The binder covers a largely helical surface, bordered by loops, where hydrophobic and aromatic side chains lie among acidic ones. This surface belongs to an antitoxin Xre/MbcA/ParS-like toxin-binding domain-containing protein from Vibrionaceae, and the sequence used may be a single domain of it.

Target sequence: MKIAHIDKEVREKLLELFADEQISEEWITTPKVIFNGLSPLEVLASEQGKTKVLDAIQRITYGDFS

Starting nanobody (VHH): EVQLLESGGGEVQPGGSLRLSCAASGFTTPIYIMSWYRQAPGKQREWVSVILPSGGIHYAESVKGRFTISRDNAKNTLYLQMSSLRAEDTAVYYCAKYTFSDGESSFYWGQGTLVTVKP

This is the structural model for those sequences.
């Protein structure tokens, strides 16, 4: 799966975060507990999925501010 | 295996400066997201600053223009230069690292270093 084909804003935030295309691709395709076993890529297909994925990236960068 | 050890805390007058250090050891991967947090008495831990592998640097609004995060890769050390310190900056400061490897995310925390800005 190439991150070049996902939402541009999500791709840009992942590359800012990891500075590594392979790590970014692994992160977005890996099931996560915070998404009830769905990968962030699967979440992106859902209603408000972009906001949920961007929030998860923000929590890594800035901690949990919820 | 991974250790984060903060140092440089102490007592300082308002308007003063301190430099915090975080020595990191036991790293097995080159991709690290490193950050500073702080926890004041009776408050929840809050994010202060982060430095990203991309070189991106971000600060909490409350510290912008007064604190500077930096990293010395040769020494595996994260720094926080604090200036124009105020009473509200009194807190235990923590170094933190986020890793993602082999499908697993981990956060690592140091033990903290106390900064006291006298009233």
């Amino acid at each position: 799966m190439k991150i070049a084909h996902i939402d541009k804003e999500v791709r840009e935030k992942l590359l800012e975060l990891f500075a590594d295309e392979q790590i970014s691709e692994e992160w977005i395709t890996t099931p996560k507990v915070i998404f009830n076993g769905l990968s962030p890529l699967e979440v992106l297909a859902s209603e408000q999925g972009k906001t949920k994925v961007l929030d998860a990236i923000q929590r890594i960068t800035y901690g949990d501010f919820s | 295996e991974v250790q984060l050890l903060e140092s440089g805390g102490g007592e300082v007058q308002p308007g003063g400066s301190l430099r915090l250090s975080c020595a990191a050891s036991g790293f097995t991967t080159p991709i690290y997201i490193m950050s500073w947090y702080r926890q004041a008495p009776g408050k929840q831990r809050e994010w202060v600053s982060v430095i990203l592998p991309s070189g991106g640097i971000h600060y909490a609004e409350s510290v912008k223009g007064r604190f500077t995060i930096s990293r010395d890769n040769a020494k595996n050390t994260l720094y926080l230069q604090m200036s124009s310190l105020r009473a509200e900056d009194t807190a235990v400061y923590y170094c933190a690292k986020y890793t993602f490897s082999d499908g697993e995310s981990s956060f690592y925390w140091g033990q903290g270093t106390l900064v006291t800005v006298k009233p």

Residues are numbered sequentially along each chain, not by an antibody scheme. Nothing here is measured: structures and effects on binding alike are computed, and are best read as plausible estimates.

In the starting model, the binder's CDR1 lies against target Leu17 and Phe18, CDR2 reaches from target Glu16 to Thr61 and Tyr62, and CDR3 extends to target Trp27 and Ile60. Framework residues Tyr37 and Trp47 meet target Gly63 and Tyr62, respectively. Each variant is made from, and compared with, the best design so far, called the working design. All mutations are in the binder.

## Variant 1: G103H

Gly103 in CDR3 only grazes target Thr30. G103H is predicted to be harmless, without benefit, and is not kept. The histidine merely brushes target Val33, and contacts gained and lost elsewhere may cancel out.

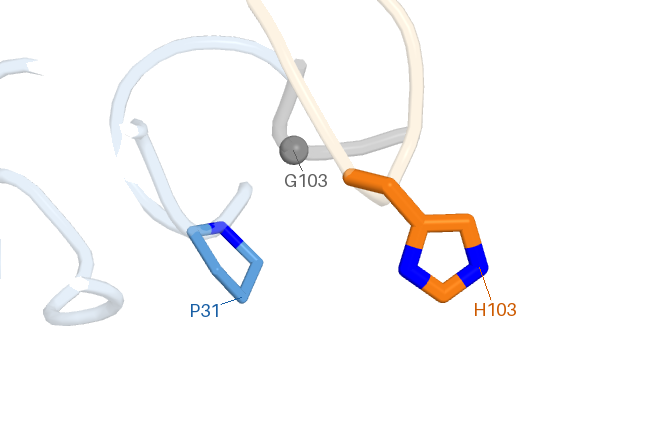
G103H near target Pro31, with the old binder laid onto the new pose, the old residue gray, the new orange and the target blue. Each close-up shows one of several predicted models, with close polar atoms joined by dashes; some don't hold up in repeat predictions, and the text doesn't count them.

## Variant 2: V50I

V50I enlarges a CDR2 valine that rests against target Thr61. The variant is equivalent by the score, so valine stays. Isoleucine meets the same threonine, and its extra carbon finds no new partner.

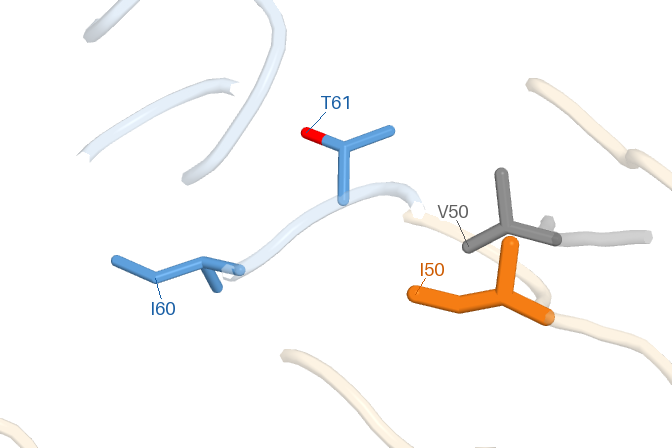
V50I beside target Ile60 and Thr61.

## Variant 3: Y98F

Y98F removes the hydroxyl from a CDR3 tyrosine lying against target Phe18 and Ile60. Predicted binding is about the same, and tyrosine remains. Phenylalanine keeps only the Ile60 contact, yet the hydroxyl appears dispensable in this background.

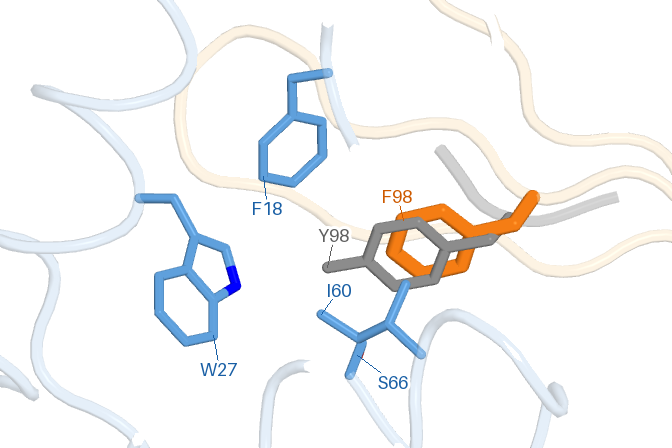
Y98F among target Phe18, Trp27, Ile60 and Ser66.

## Variant 4: F100I

Phe100 in CDR3 covers target Ile23, Glu26 and Trp27. F100I is predicted to be harmless, though no improvement, and is set aside. Isoleucine exchanges target Ile23 for Phe18, suggesting that this patch accepts aliphatic as well as aromatic bulk.

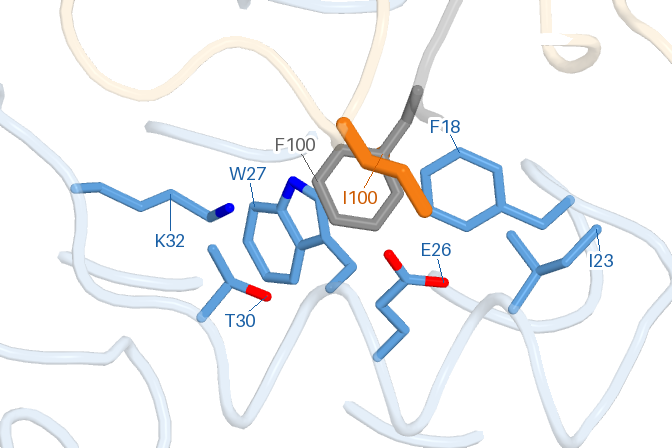
F100I with nearby target residues, including Phe18, Ile23, Glu26 and Trp27.

## Variant 5: I33A

I33A shortens a CDR1 side chain that presses on target Leu17 and Phe18. The variant is predicted to bind far more tightly and becomes the working design. Alanine scarcely reaches target Leu17 and Ile60, but binder Tyr32 now meets target Phe18, and the backbone of binder Asp102 hydrogen-bonds to target Glu26. Removing bulk probably lets the surrounding loops settle against the target.

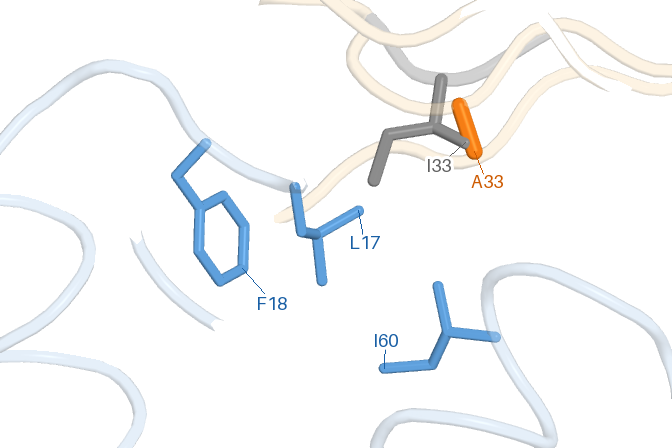
I33A beside target Leu17, Phe18 and Ile60.

## Variant 6: A33D

A33D places a carboxylate where alanine lightly touches target Leu17 and Ile60. It is predicted to be very harmful. The binder can no longer be placed reliably, plausibly because burying a charge among hydrophobic side chains is costly.

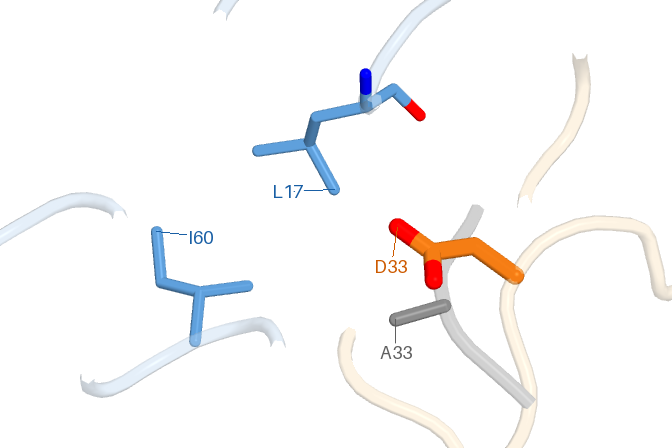
A33D laid onto the earlier pose, near target Leu17 and Ile60.

## Variant 7: F107R

Phe107 in CDR3 makes marginal contact with target Ile60. With F107R, the binder is predicted to bind more weakly. Arginine hydrogen-bonds to the backbone of target Arg59 and Ile60, but these bonds apparently do not repay the loss of a hydrophobic side chain.

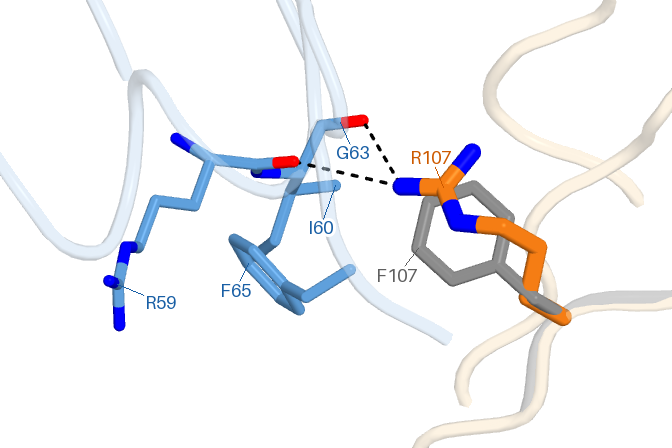
F107R with target Arg59, Ile60, Gly63 and Phe65.

## Variant 8: V50A

V50A trims a valine that now only skims target Thr61. The result is inferior by the score. Alanine sits against Thr61, and binder Ser54 gains a backbone hydrogen bond with target Glu16, so the contacts do not explain the decline.

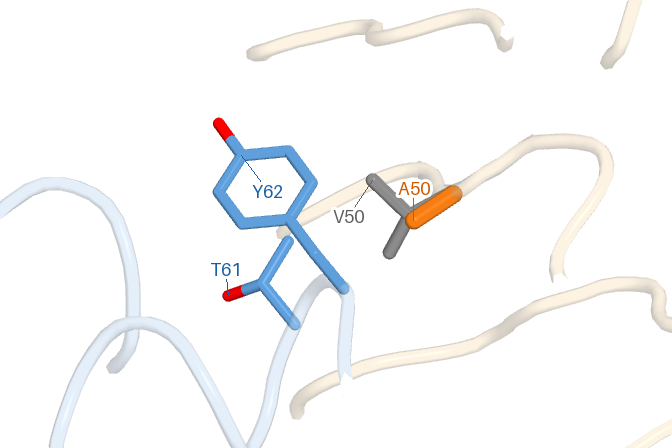
V50A beside target Thr61 and Tyr62.

## Variant 9: Y32P

Tyr32 in CDR1 leans on target Phe18. The Y32P variant is predicted to bind far more weakly, and no dependable pose emerges. Proline removes the aromatic ring and constrains the backbone, and either change could unsettle the loop.

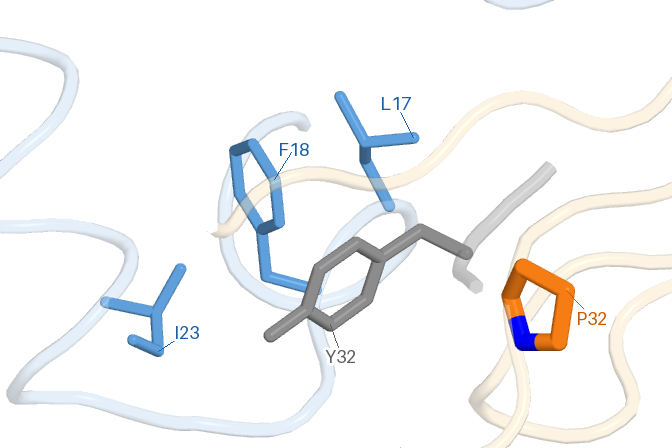
Y32P laid onto the earlier pose, near target Leu17, Phe18 and Ile23.

## Variant 10: V50I

V50I returns in the Ala33 background, where valine lightly contacts target Thr61. Here it is far inferior by the score, and the binder's placement becomes uncertain. The fit that follows I33A may leave less room for a side chain that was tolerated before.

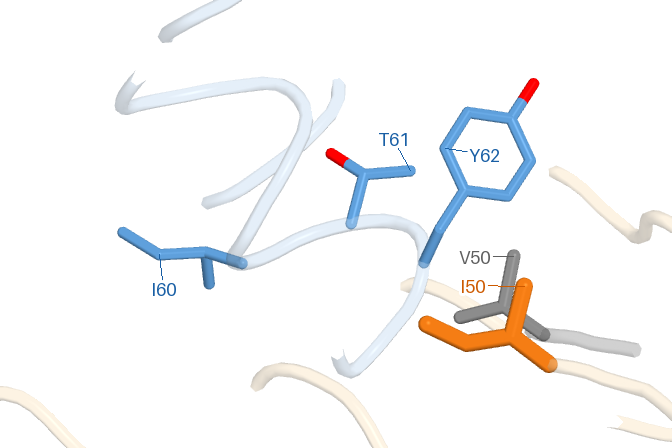
V50I with target Ile60, Thr61 and Tyr62.

## Variant 11: H58Y

His58 in CDR2 hydrogen-bonds to target Glu16 and lies against target Tyr62. H58Y is predicted to be strongly harmful. Tyrosine preserves both interactions, while binder Leu52 loses target Leu17. The larger ring may displace its neighbours, although this one loss hardly explains so large an effect.

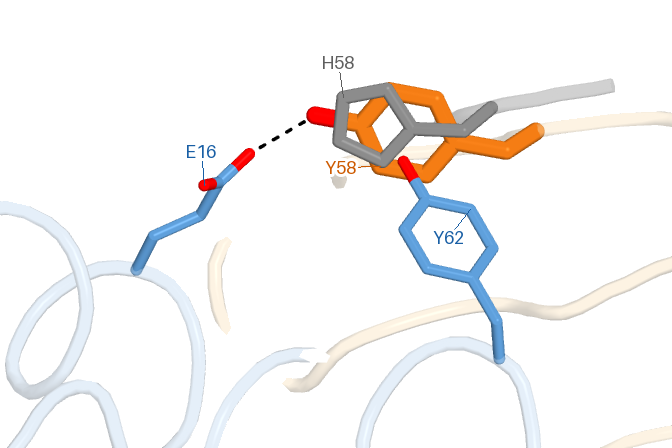
H58Y with target Glu16 and Tyr62.

## Variant 12: F107S

F107S substitutes a small polar residue for the ring that brushes target Ile60. By the score, this variant is far inferior. Serine holds no lasting contact with the target, and, taken with the arginine result, this suggests a need for hydrophobic bulk.

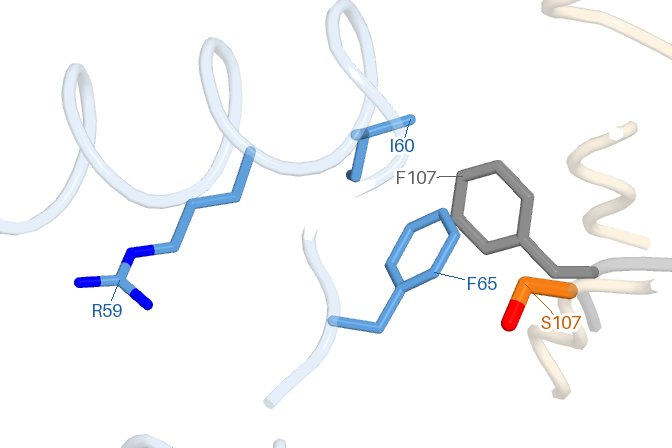
F107S near target Arg59, Ile60 and Phe65.

## Variant 13: P53G

Pro53 in CDR2 rests on target Leu17 and Phe18. P53G is predicted to be helpful and joins I33A in the working design. Binder Gly53 and Ser54 now form backbone-to-backbone hydrogen bonds with target Leu17 and Glu16, respectively. Glycine offers flexibility and an amide hydrogen, both lacking in proline, which probably permit this pairing.

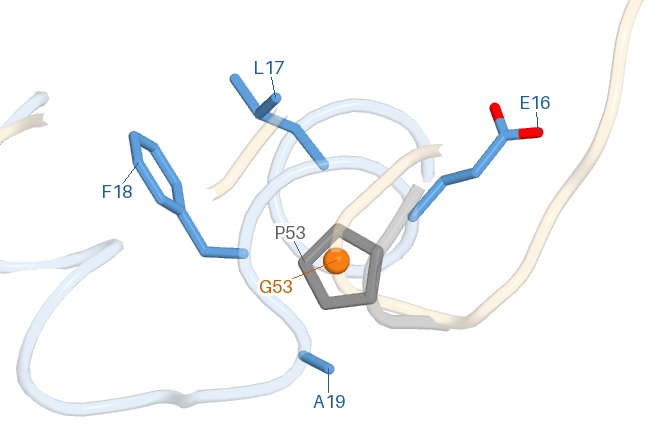
P53G alongside target Glu16, Leu17, Phe18 and Ala19.

## Variant 14: S101N

S101N alters a CDR3 serine just within reach of target Glu26. Predicted binding hardly changes, and serine is retained. Asparagine finds no stable partner on the target, as expected of a peripheral position.

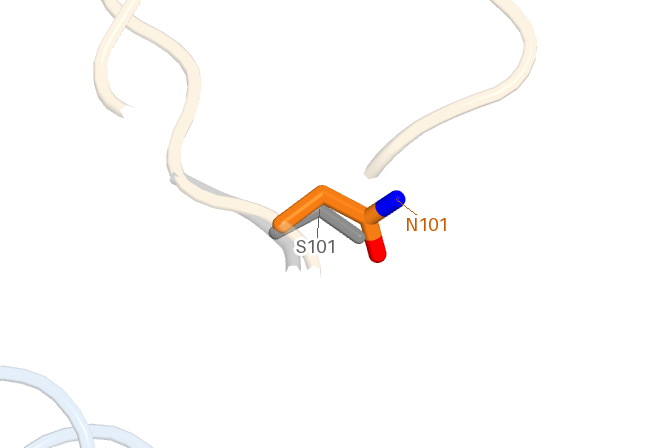
S101N, with no target residue close enough to draw.

## Variant 15: L52Y

Leu52 in CDR2 nestles among target Glu16, Leu17 and Thr61. The L52Y variant is predicted to bind more weakly. Tyrosine keeps all three contacts and adds a hydrogen bond to Thr61, but binder Tyr37 loses touch with target Phe65. Accommodating the ring may shift the framework.

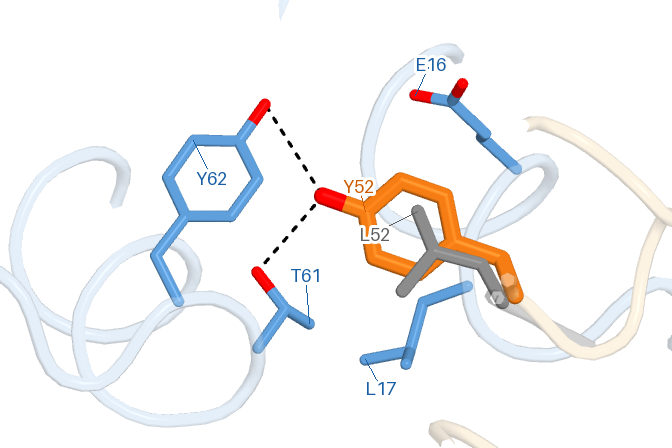
L52Y among target Glu16, Leu17, Thr61 and Tyr62.

## Variant 16: L52G

L52G removes the same side chain from target Glu16, Leu17 and Thr61. The mutation is predicted to be very harmful. The binder adopts a different pose, with glycine only grazing target Phe18, Ala19 and Asp20. Leucine thus seems to be a suitably sized anchor for CDR2.

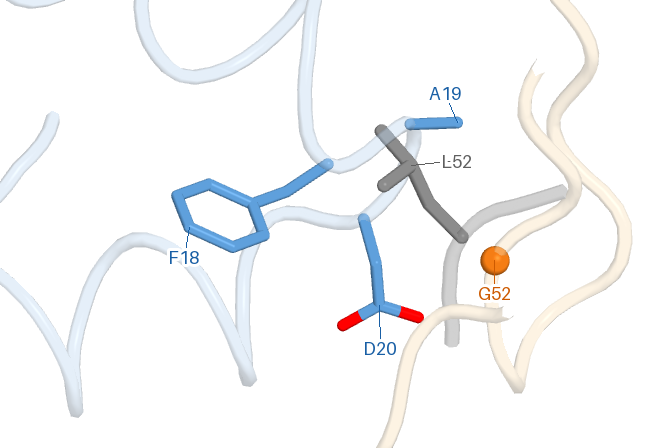
L52G near target Phe18, Ala19 and Asp20, with the old binder laid onto the new pose.

## Variant 17: S105D

Ser105 in CDR3 has only glancing contact with target Trp27. S105D is superior by the score and is carried forward. Aspartate hydrogen-bonds to Trp27 and forms a salt bridge with target Lys32. Binder Tyr98 also gains a hydrogen bond to Trp27, and binder Val50 meets target Tyr62. The gain likely comes from pairing one carboxylate with both an indole donor and a positive charge.

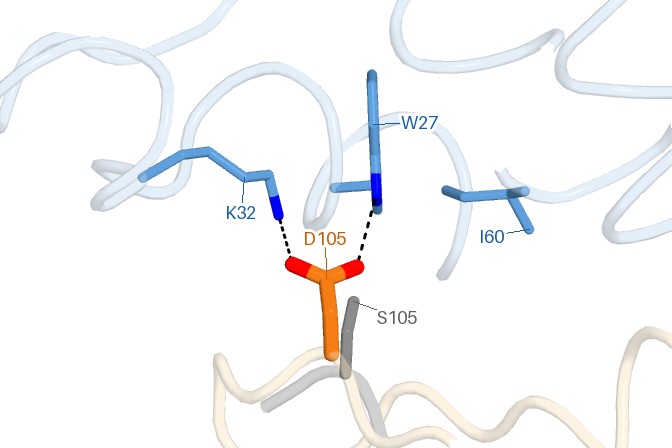
S105D with target Trp27, Lys32 and Ile60.

## Variant 18: F107I

F107I replaces a ring that now lies against target Ile60. It is predicted to be harmless, with no gain, and phenylalanine stays. Isoleucine makes no persistent target contact, so hydrophobicity here may matter mainly by supporting the binder's own structure.

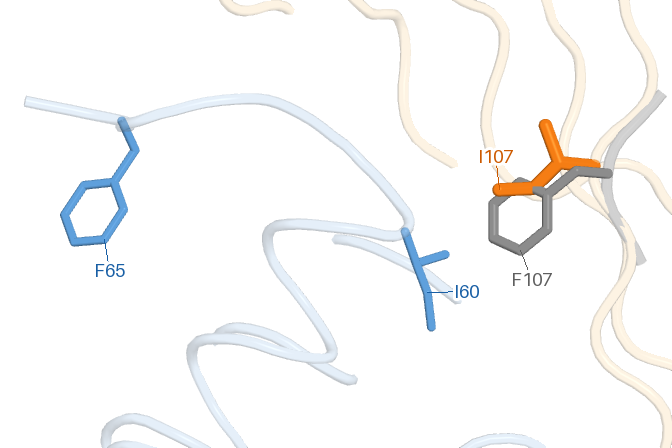
F107I near target Ile60 and Phe65.

## Variant 19: V50I

V50I is now made with Ala33, Gly53 and Asp105 in place, and with valine touching target Tyr62. This variant is predicted to bind more weakly. Isoleucine contacts target Thr61 instead, and binder His58 also loses Tyr62, again suggesting crowding in designs that carry Ala33.

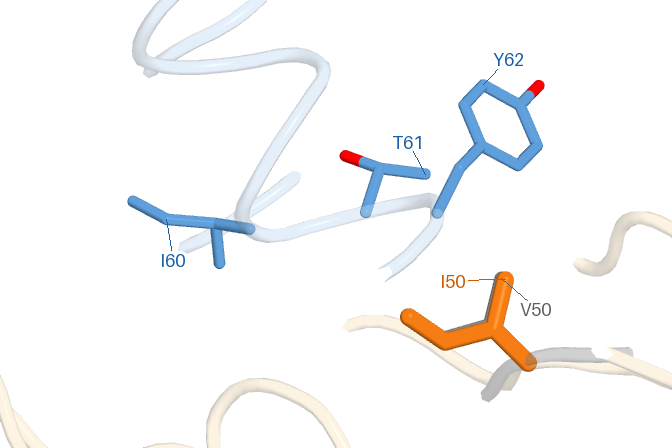
V50I among target Ile60, Thr61 and Tyr62.

## The final design and the target's preferences

The best design overall is I33A+P53G+S105D, which is predicted to bind far more tightly than the start, through a confidently modelled interface.

Final sequence: EVQLLESGGGEVQPGGSLRLSCAASGFTTPIYAMSWYRQAPGKQREWVSVILGSGGIHYAESVKGRFTISRDNAKNTLYLQMSSLRAEDTAVYYCAKYTFSDGEDSFYWGQGTLVTVKP

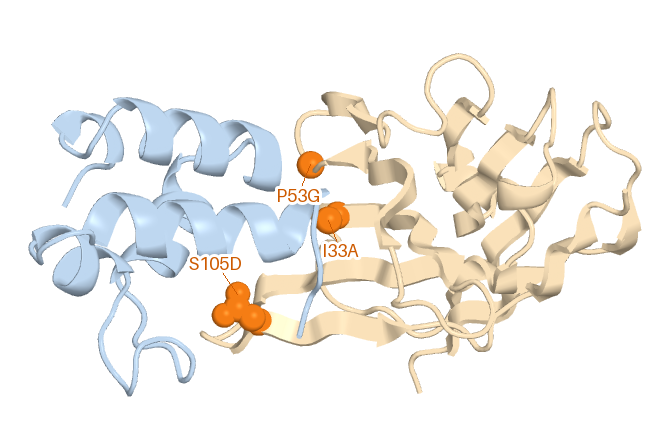
The final complex, with the target pale blue, the binder pale orange and the side chains changed by I33A+P53G+S105D as orange spheres.

The predictions favor a binder that covers target Leu17, Phe18, Ile23, Trp27 and Ile60 with hydrophobic or aromatic side chains, supplied here by Tyr32, Leu52, Tyr98, Phe100 and Phe107. Phenylalanine at 98 and isoleucine at 100 or 107 are tolerated in the backgrounds tried. Binder Trp47, Val50 and His58 surround target Tyr62.

Polar contacts complete the modelled interface. Glycine at binder position 53 allows backbone pairing with target Glu16 and Leu17, and aspartate at 105 engages target Trp27 and Lys32. Framework Tyr37 and Arg45 bond to target Gly63 and Asp64, respectively, though no mutation tests them.

The predictions also favor a small, uncharged residue at binder position 33 and, alongside it, valine at 50. They disfavor bulk or negative charge at 33, proline at 32 or 53, tyrosine at 52 or 58, glycine at 52, and serine or arginine at 107. On this surface, an added hydrogen bond appears to help only when the residue that makes it also fits.